Interviewer: The target is arsenate reductase ArsC from Gammaproteobacteria, possibly one domain of it, and the binder is a nanobody.
Target sequence: MKILFICTHNACRSILSEAIARQLGRGRIQVASAGSNPATQVHPLTLAYLRDRGYRTDGLHCKSIDALGSFGPQAVVTVCDQAAQEPCPVWLRTALKVHWGLPDPSRQAGSDQDRAECFARVIATIEQRIARLLEQPFETMDAEQLTCLLGDAGGQG
Starting nanobody: QVQLVESGGGLVQAGGSLRLSCAASESIENFLIMGWFRQAPGPEREFVATIFIFGSVTYYRNSVKGRFTISRDNAKNTVYLQMNNMKPEDTAVYYCAAADSALARTPSAYKYWGQGTQVTVSS

Here is the predicted structure of the unmutated complex.
């Protein structure tokens, strides 16, 4: 299944989602991420917390949705509320759309420990969503079944 | 040729604790999940617990939730099962298993198996 994760800046939540889905999905999931208004770099803590958990971070970078015109996703997953409200580019109109909202751990107020705990919760949420997808034979599902599966997988967030 | 070796089995009194270890002959990062199954007298291996080798996802049989904890140390290529507040019904041969599948509860989805370790809980 080809999945495109979208958030506004493509610096934290969509990058976390891409890295985790790529590692856990192995050959079953092909994944990319993008932003509607991409940042100049991936947030350093995003990369640090991924590496600490053994996720590969090679090639993770901020990029615009338009840079992925050849990717051809079957599903577009918005991970921030702002991106969920933005108009879909024409070339994405045939993709299944689902919202898997996440709090932004890079903007967590408080101590470094408070921020680390927020990152841990967001990462765990993504891991559980991907694990739920992987329990299903989504390769044999039609568009209606996939839409239902994607909605159910995101429902514990 | 993957080998999984369980250790830490034995006799424990009801209410006691035991910690099982499962050492893999290669990096456990080659798998998606590792888990524990048990077989009491009867035809089927019963799911106990599973852990994803990356991240924090774990699954437990309902009857062991809150009493058993699965954990891993990737650097040591080892998965653990901490069993607390043990009951006579926990008596079984415990098997370590590994898979490239996410079907955590299904024994047939696991490709590699250990030889098993006996756990006996006396009343």
How does the starting design sit?

Designer: All three of its loops take part; I number residues sequentially along each chain. In CDR1, the backbone of F31 hydrogen-bonds to the target's R26, and L32 lies against the target's L24 and R26. CDR2 does the most: F52 rests on the target's A131, F54 on Q23, and V57 on E127, Q128 and A131. S56 hydrogen-bonds to E127 through both backbone and side chain, and Y59 hydrogen-bonds to E135. In CDR3, A102 meets the target's L134 and L103 meets E135. So the site mixes greasy helix surface with charged residues. No laboratory measurement backs any of this; structures and outcomes alike are computed.

Interviewer: The first mutant combines L32I, G55R and S56T. What is at stake?

Designer: L32 covers L24 and R26 on the target, G55 only grazes Y55 and E127, and S56 holds E127 with two hydrogen bonds. The predicted effect is strongly negative, so the starting design remains the working design. The model finds no placement it trusts, so there are no new contacts to read. Bulk at G55 may crowd the site, but the three substitutions can't be separated.

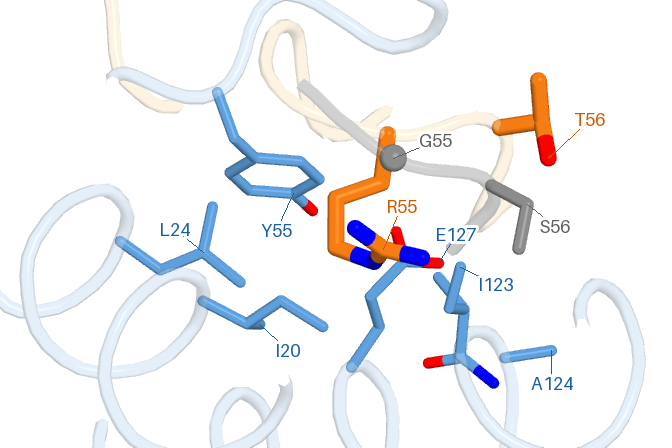
G55R and S56T laid onto the earlier design's pose, with the old side chains in gray, the new ones in orange and target residues I20, L24, Y55, I123, A124 and E127 in blue. The close-ups each come from a single predicted structure, whose polar contacts are dashed; a bond that most other predictions lack is treated as absent in the text.

Interviewer: Next come G55L, V57T and L103Y together.

Designer: That replaces the same glycine with a greasy side chain, makes V57 more polar where it covers the target's E127, Q128 and A131, and puts an aromatic ring where L103 touches E135. The mutant is far less likely to bind, by the model, and is dropped. Again the pose is not reliable. Threonine is about valine's size but more polar, which may suit A131 less well; still, no single substitution can be blamed.

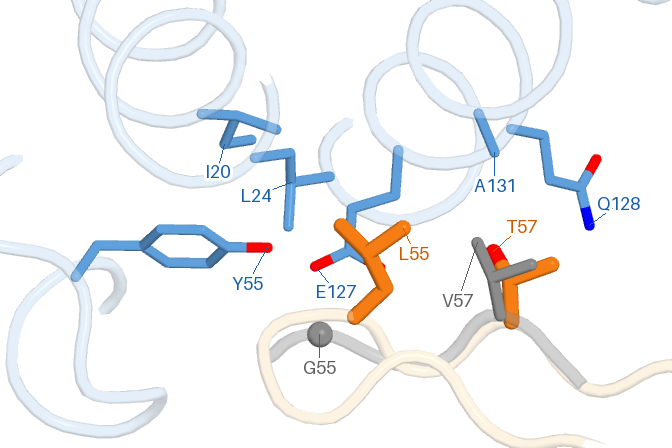
V57T and G55L laid onto the earlier design's pose, near target residues I20, L24, Y55, E127, Q128 and A131.

Interviewer: P107A is a single substitution in CDR3. Does P107 touch the target?

Designer: Not steadily, and neither does A107. Even so, the change is favored by the calculation, and A107 enters the working design. Proline restricts the backbone more than alanine does, so the loop's own shape may matter here, but the contacts don't show why.

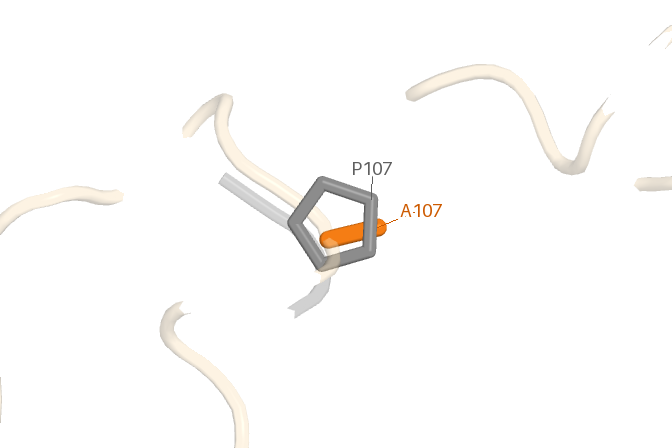
P107A in CDR3, with no target residue close enough to be drawn.

Interviewer: Then F52S, which swaps the phenylalanine resting on the target's A131 for a small polar residue.

Designer: The calculation strongly disfavors it, and F52 stays. With serine there, the model loses confidence in how the nanobody docks. The likely reason is the loss of a large apolar surface against an apolar part of the target.

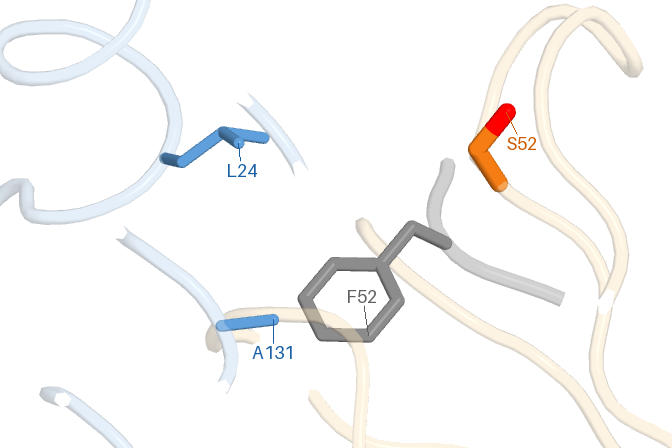
F52S, near target residues L24 and A131.

Interviewer: S56N keeps a polar side chain at the residue that hydrogen-bonds twice to E127. Is polarity enough?

Designer: Apparently not: by the model, this mutant is much less likely to bind, and S56 is kept. No dependable pose comes back, so the fate of those hydrogen bonds can't be read. Asparagine is larger than serine, and the space beside E127 may not allow for that.

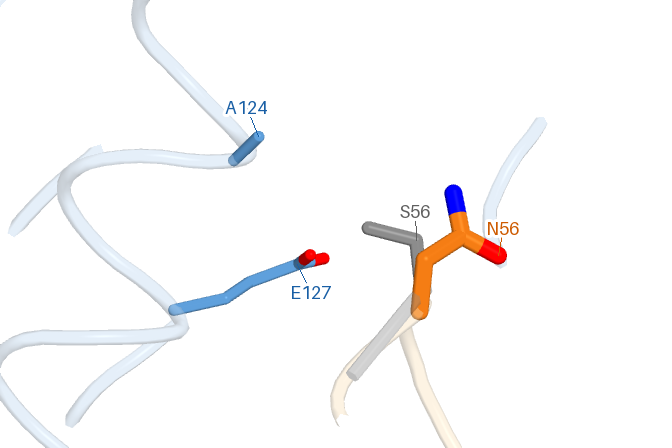
S56N, near target residues A124 and E127.

Interviewer: The next mutant has F31W, L103K and K111D.

Designer: F31 gives a backbone hydrogen bond to the target's R26, L103 lies against E135, and K111 has no steady contact. The predicted effect is positive, and all three substitutions join the working design. Oddly, the listed contacts get thinner: W31 now only brushes R26, K103 only grazes E135, and D111 touches nothing steadily. A lysine near an acidic residue is sensible by charge, but these contacts don't explain the gain or say which substitution brings it.

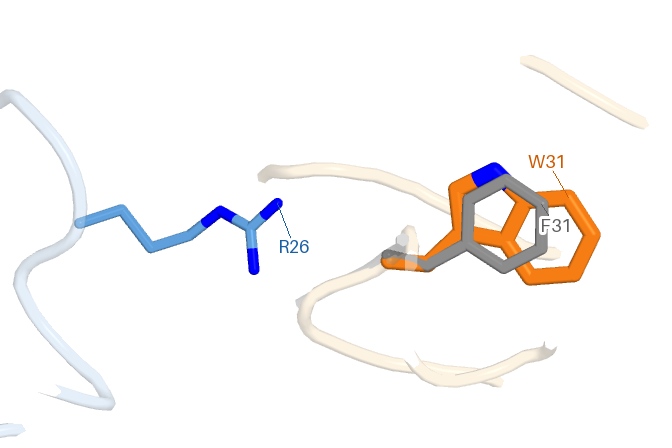
F31W in CDR1, beside target residue R26.

Interviewer: N30Q, F52Y and D100E follow. What do the old residues do?

Designer: In the working design, N30 gives a backbone hydrogen bond to the target's R26, F52 covers A131, and D100 forms a salt bridge with R26. The new combination is more likely to bind, by the model, so it becomes the working design. Q30 keeps the backbone bond, and Y52 reaches L24 as well as A131. E100, though, has only a loose contact with R26. Elsewhere F54 gains the target's G54, Y59 hydrogen-bonds to E135, and A102 leaves E135. The wider aromatic contact at position 52 may help, though the substitutions aren't tested apart.

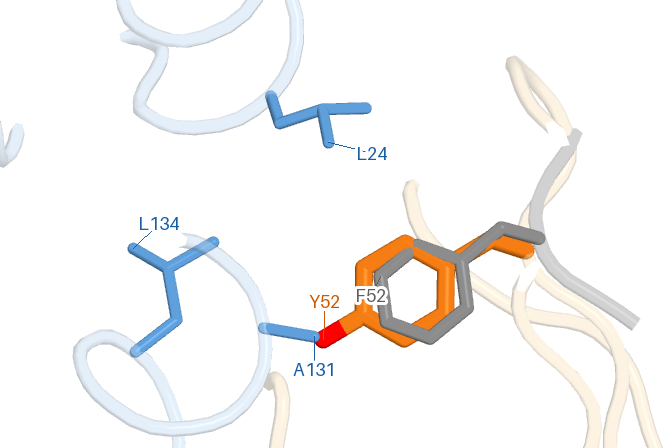
F52Y in CDR2, near target residues L24, A131 and L134.

Interviewer: Now three charge changes at once: Q30K, E100I and R105L.

Designer: Q30 holds R26 through its backbone, E100 sits loosely near R26, and R105 forms a salt bridge with the target's E135. The predicted effect is sharply negative, and none of the three is carried forward. The complex has no trustworthy pose. Together they add a positive charge near the target's arginine and remove a partner for its glutamate, a poor charge match, but the blame can't be divided.

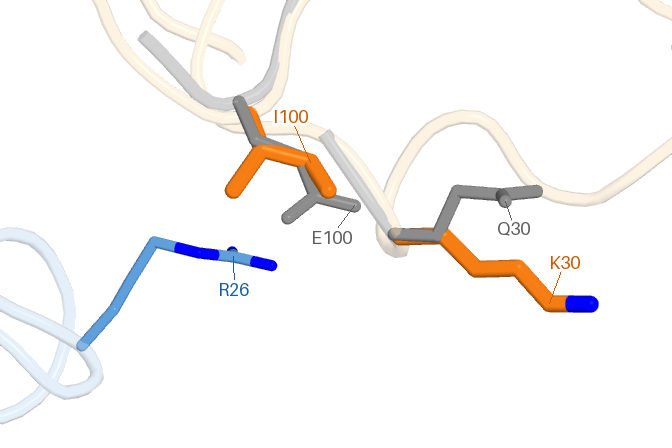
Q30K and E100I laid onto the earlier design's pose, near target residue R26.

Interviewer: Q30N, I33A and R105K look gentler. Q30 and R105 have the roles you just described; what about I33?

Designer: I33 has no steady target contact. Gentle or not, the mutant is strongly disfavored by the calculation, and the working design is unchanged. The model can't place it with confidence. Asparagine was already tolerated at position 30 in earlier designs, and lysine keeps the positive charge at 105, so the contacts leave this result unexplained.

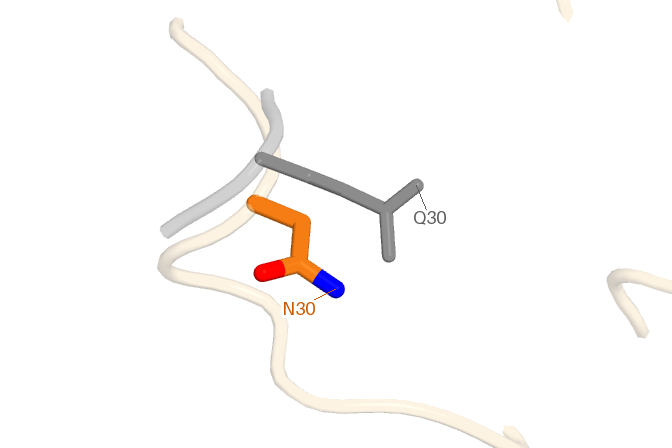
Q30N in CDR1, with no target residue close enough to be drawn.

Interviewer: F54S, S56P and Y59E all fall in CDR2.

Designer: There F54 covers the target's Q23, G54 and Y55, S56 holds E127 with two hydrogen bonds, and Y59 hydrogen-bonds to E135. By the model, binding becomes far less likely, and the working design keeps all three old residues. No firm pose remains. The set removes an aromatic surface, takes away the serine's hydroxyl, and sets a negative charge near the negative E135; any of these could hurt.

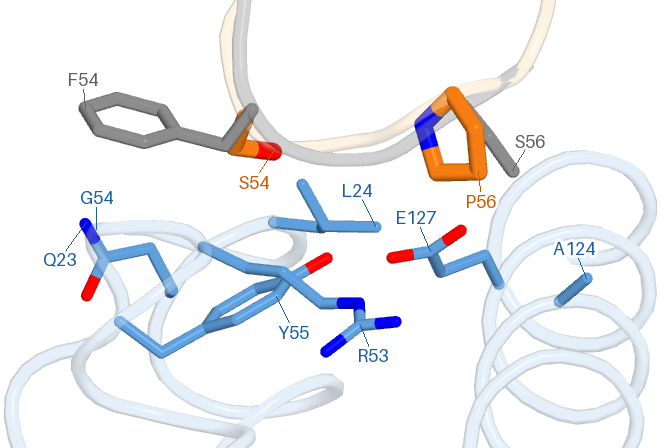
F54S and S56P laid onto the earlier design's pose, near target residues Q23, L24, R53, G54, Y55, A124 and E127.

Interviewer: L32V is a small trim, on its own this time, of the leucine that lies against L24 and R26.

Designer: The calculation favors it, and V32 enters the working design. V32 still touches both target residues. Around it, Y52 gains L134, S101 gains R28, and Y59 trades its hydrogen bond to E135 for packing against the same residue. A slightly smaller apolar side chain may let the neighboring loops settle closer.

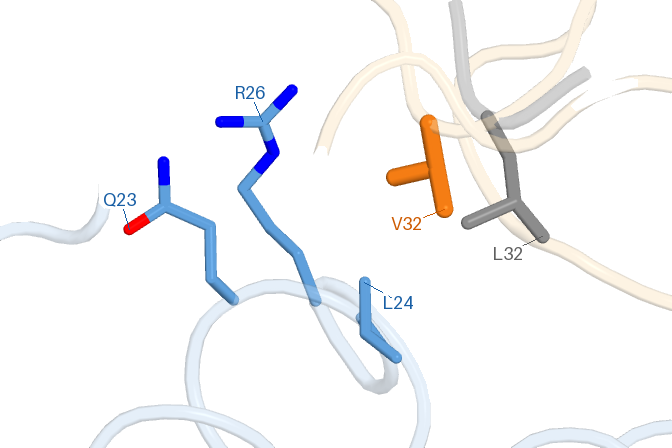
L32V in CDR1, near target residues Q23, L24 and R26.

Interviewer: F54I, E100Q and R105H come next.

Designer: F54 covers Q23, G54 and Y55; E100 has a slight contact with R26; R105 both packs against E135 and forms a salt bridge with it. The predicted effect is strongly negative, so the working design stands. This time contacts can be read. I54 keeps G54 and Y55 but loses Q23, Q100 is as loose as before, and H105 merely skims E135. Y59 regains a hydrogen bond to E135, while W31 loses its backbone bond to R26 and K103 its contact with R28. The lost salt bridge is a plausible cause, but not an isolated one.

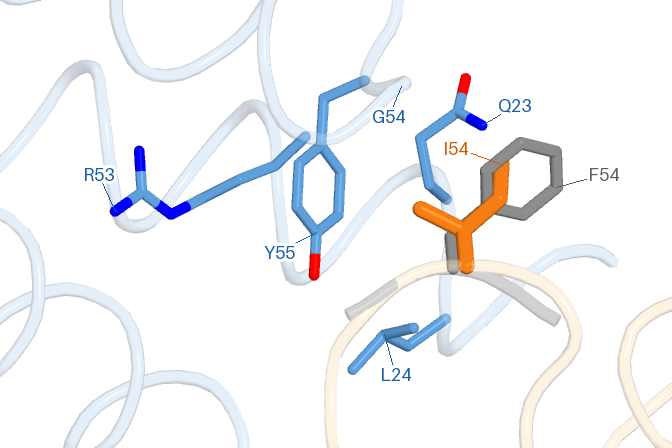
F54I in CDR2, near target residues Q23, L24, R53, G54 and Y55.

Interviewer: A107V returns to a position with no steady target contact. Does a bigger side chain matter?

Designer: The predicted effect is neutral, neither positive nor negative, so A107 stays. V107 doesn't reach the target steadily either, which fits the lack of change.

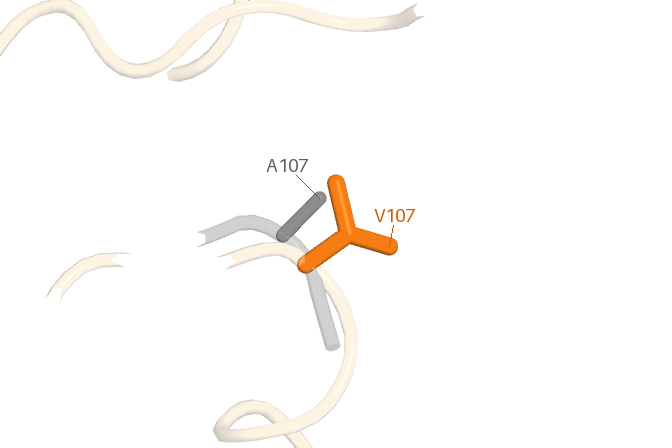
A107V in CDR3, with no target residue close enough to be drawn.

Interviewer: Y52F removes only the hydroxyl from the tyrosine that covers L24, A131 and L134.

Designer: By the model, it is about as likely to bind as before, and Y52 is retained. F52 touches the same three target residues, though R105 no longer packs against E135. The aromatic ring seems to matter more than the hydroxyl.

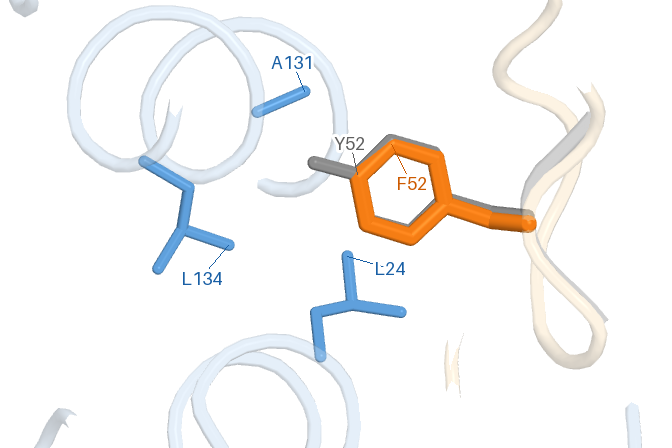
Y52F in CDR2, near target residues L24, A131 and L134.

Interviewer: And Y52I, which keeps the position apolar but gives up the ring?

Designer: That is heavily disfavored by the calculation, and Y52 remains. The model has no pose it can stand behind. Isoleucine is greasy but smaller and not aromatic, so being apolar is apparently not sufficient here.

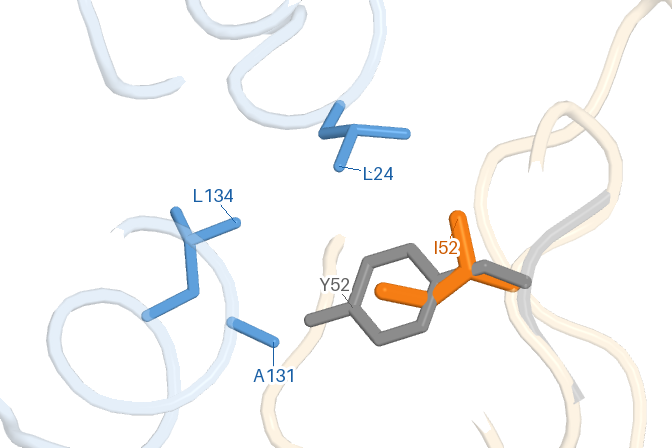
Y52I laid onto the earlier design's pose, near target residues L24, A131 and L134.

Interviewer: Which design comes out best overall?

Designer: The one that took in L32V. It carries Q30, W31, V32, Y52, E100, K103, A107 and D111, and it is predicted to be far better than the start.
Final nanobody: QVQLVESGGGLVQAGGSLRLSCAASESIEQWVIMGWFRQAPGPEREFVATIYIFGSVTYYRNSVKGRFTISRDNAKNTVYLQMNNMKPEDTAVYYCAAAESAKARTASAYDYWGQGTQVTVSS

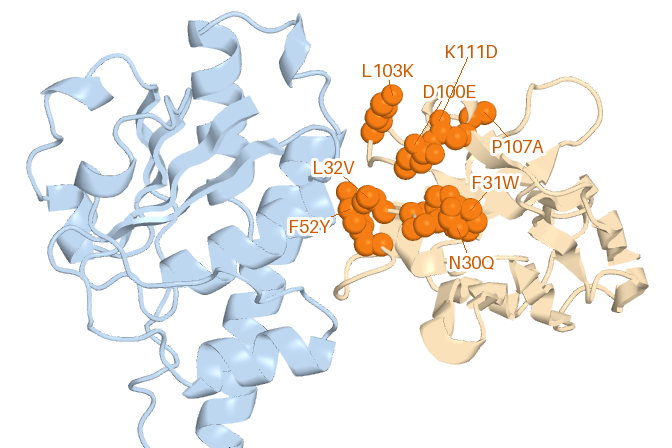
The whole final complex, with the target in pale blue, the binder in pale orange and the side chains that differ from the start as orange spheres.

Interviewer: So what does this target want from a binder?

Designer: The predictions favor an aromatic residue at position 52, over the target's L24, A131 and L134: tyrosine and phenylalanine do equally well, while serine and isoleucine each fail alone. They favor serine at 56, beside E127; asparagine fails alone, and threonine and proline fail in combinations. At 32, a modest apolar residue suits L24 and R26, with valine preferred to leucine.

Other lessons are less certain, because the substitutions came in groups. Keeping F54 against Q23, G54 and Y55, glycine at 55, V57 over A131, and R105 paired with E135 looks prudent, since every mutant that changes them does much worse. The backbone bonds from 29, 30 and 31 to R26 are worth preserving too. Position 107 is a reminder that a residue away from the interface can matter: alanine beats proline there, and valine matches alanine. What to avoid, then, is losing the ring at 52, replacing the serine at 56, and, more tentatively, adding bulk at 55 or giving up the positive charge facing E135.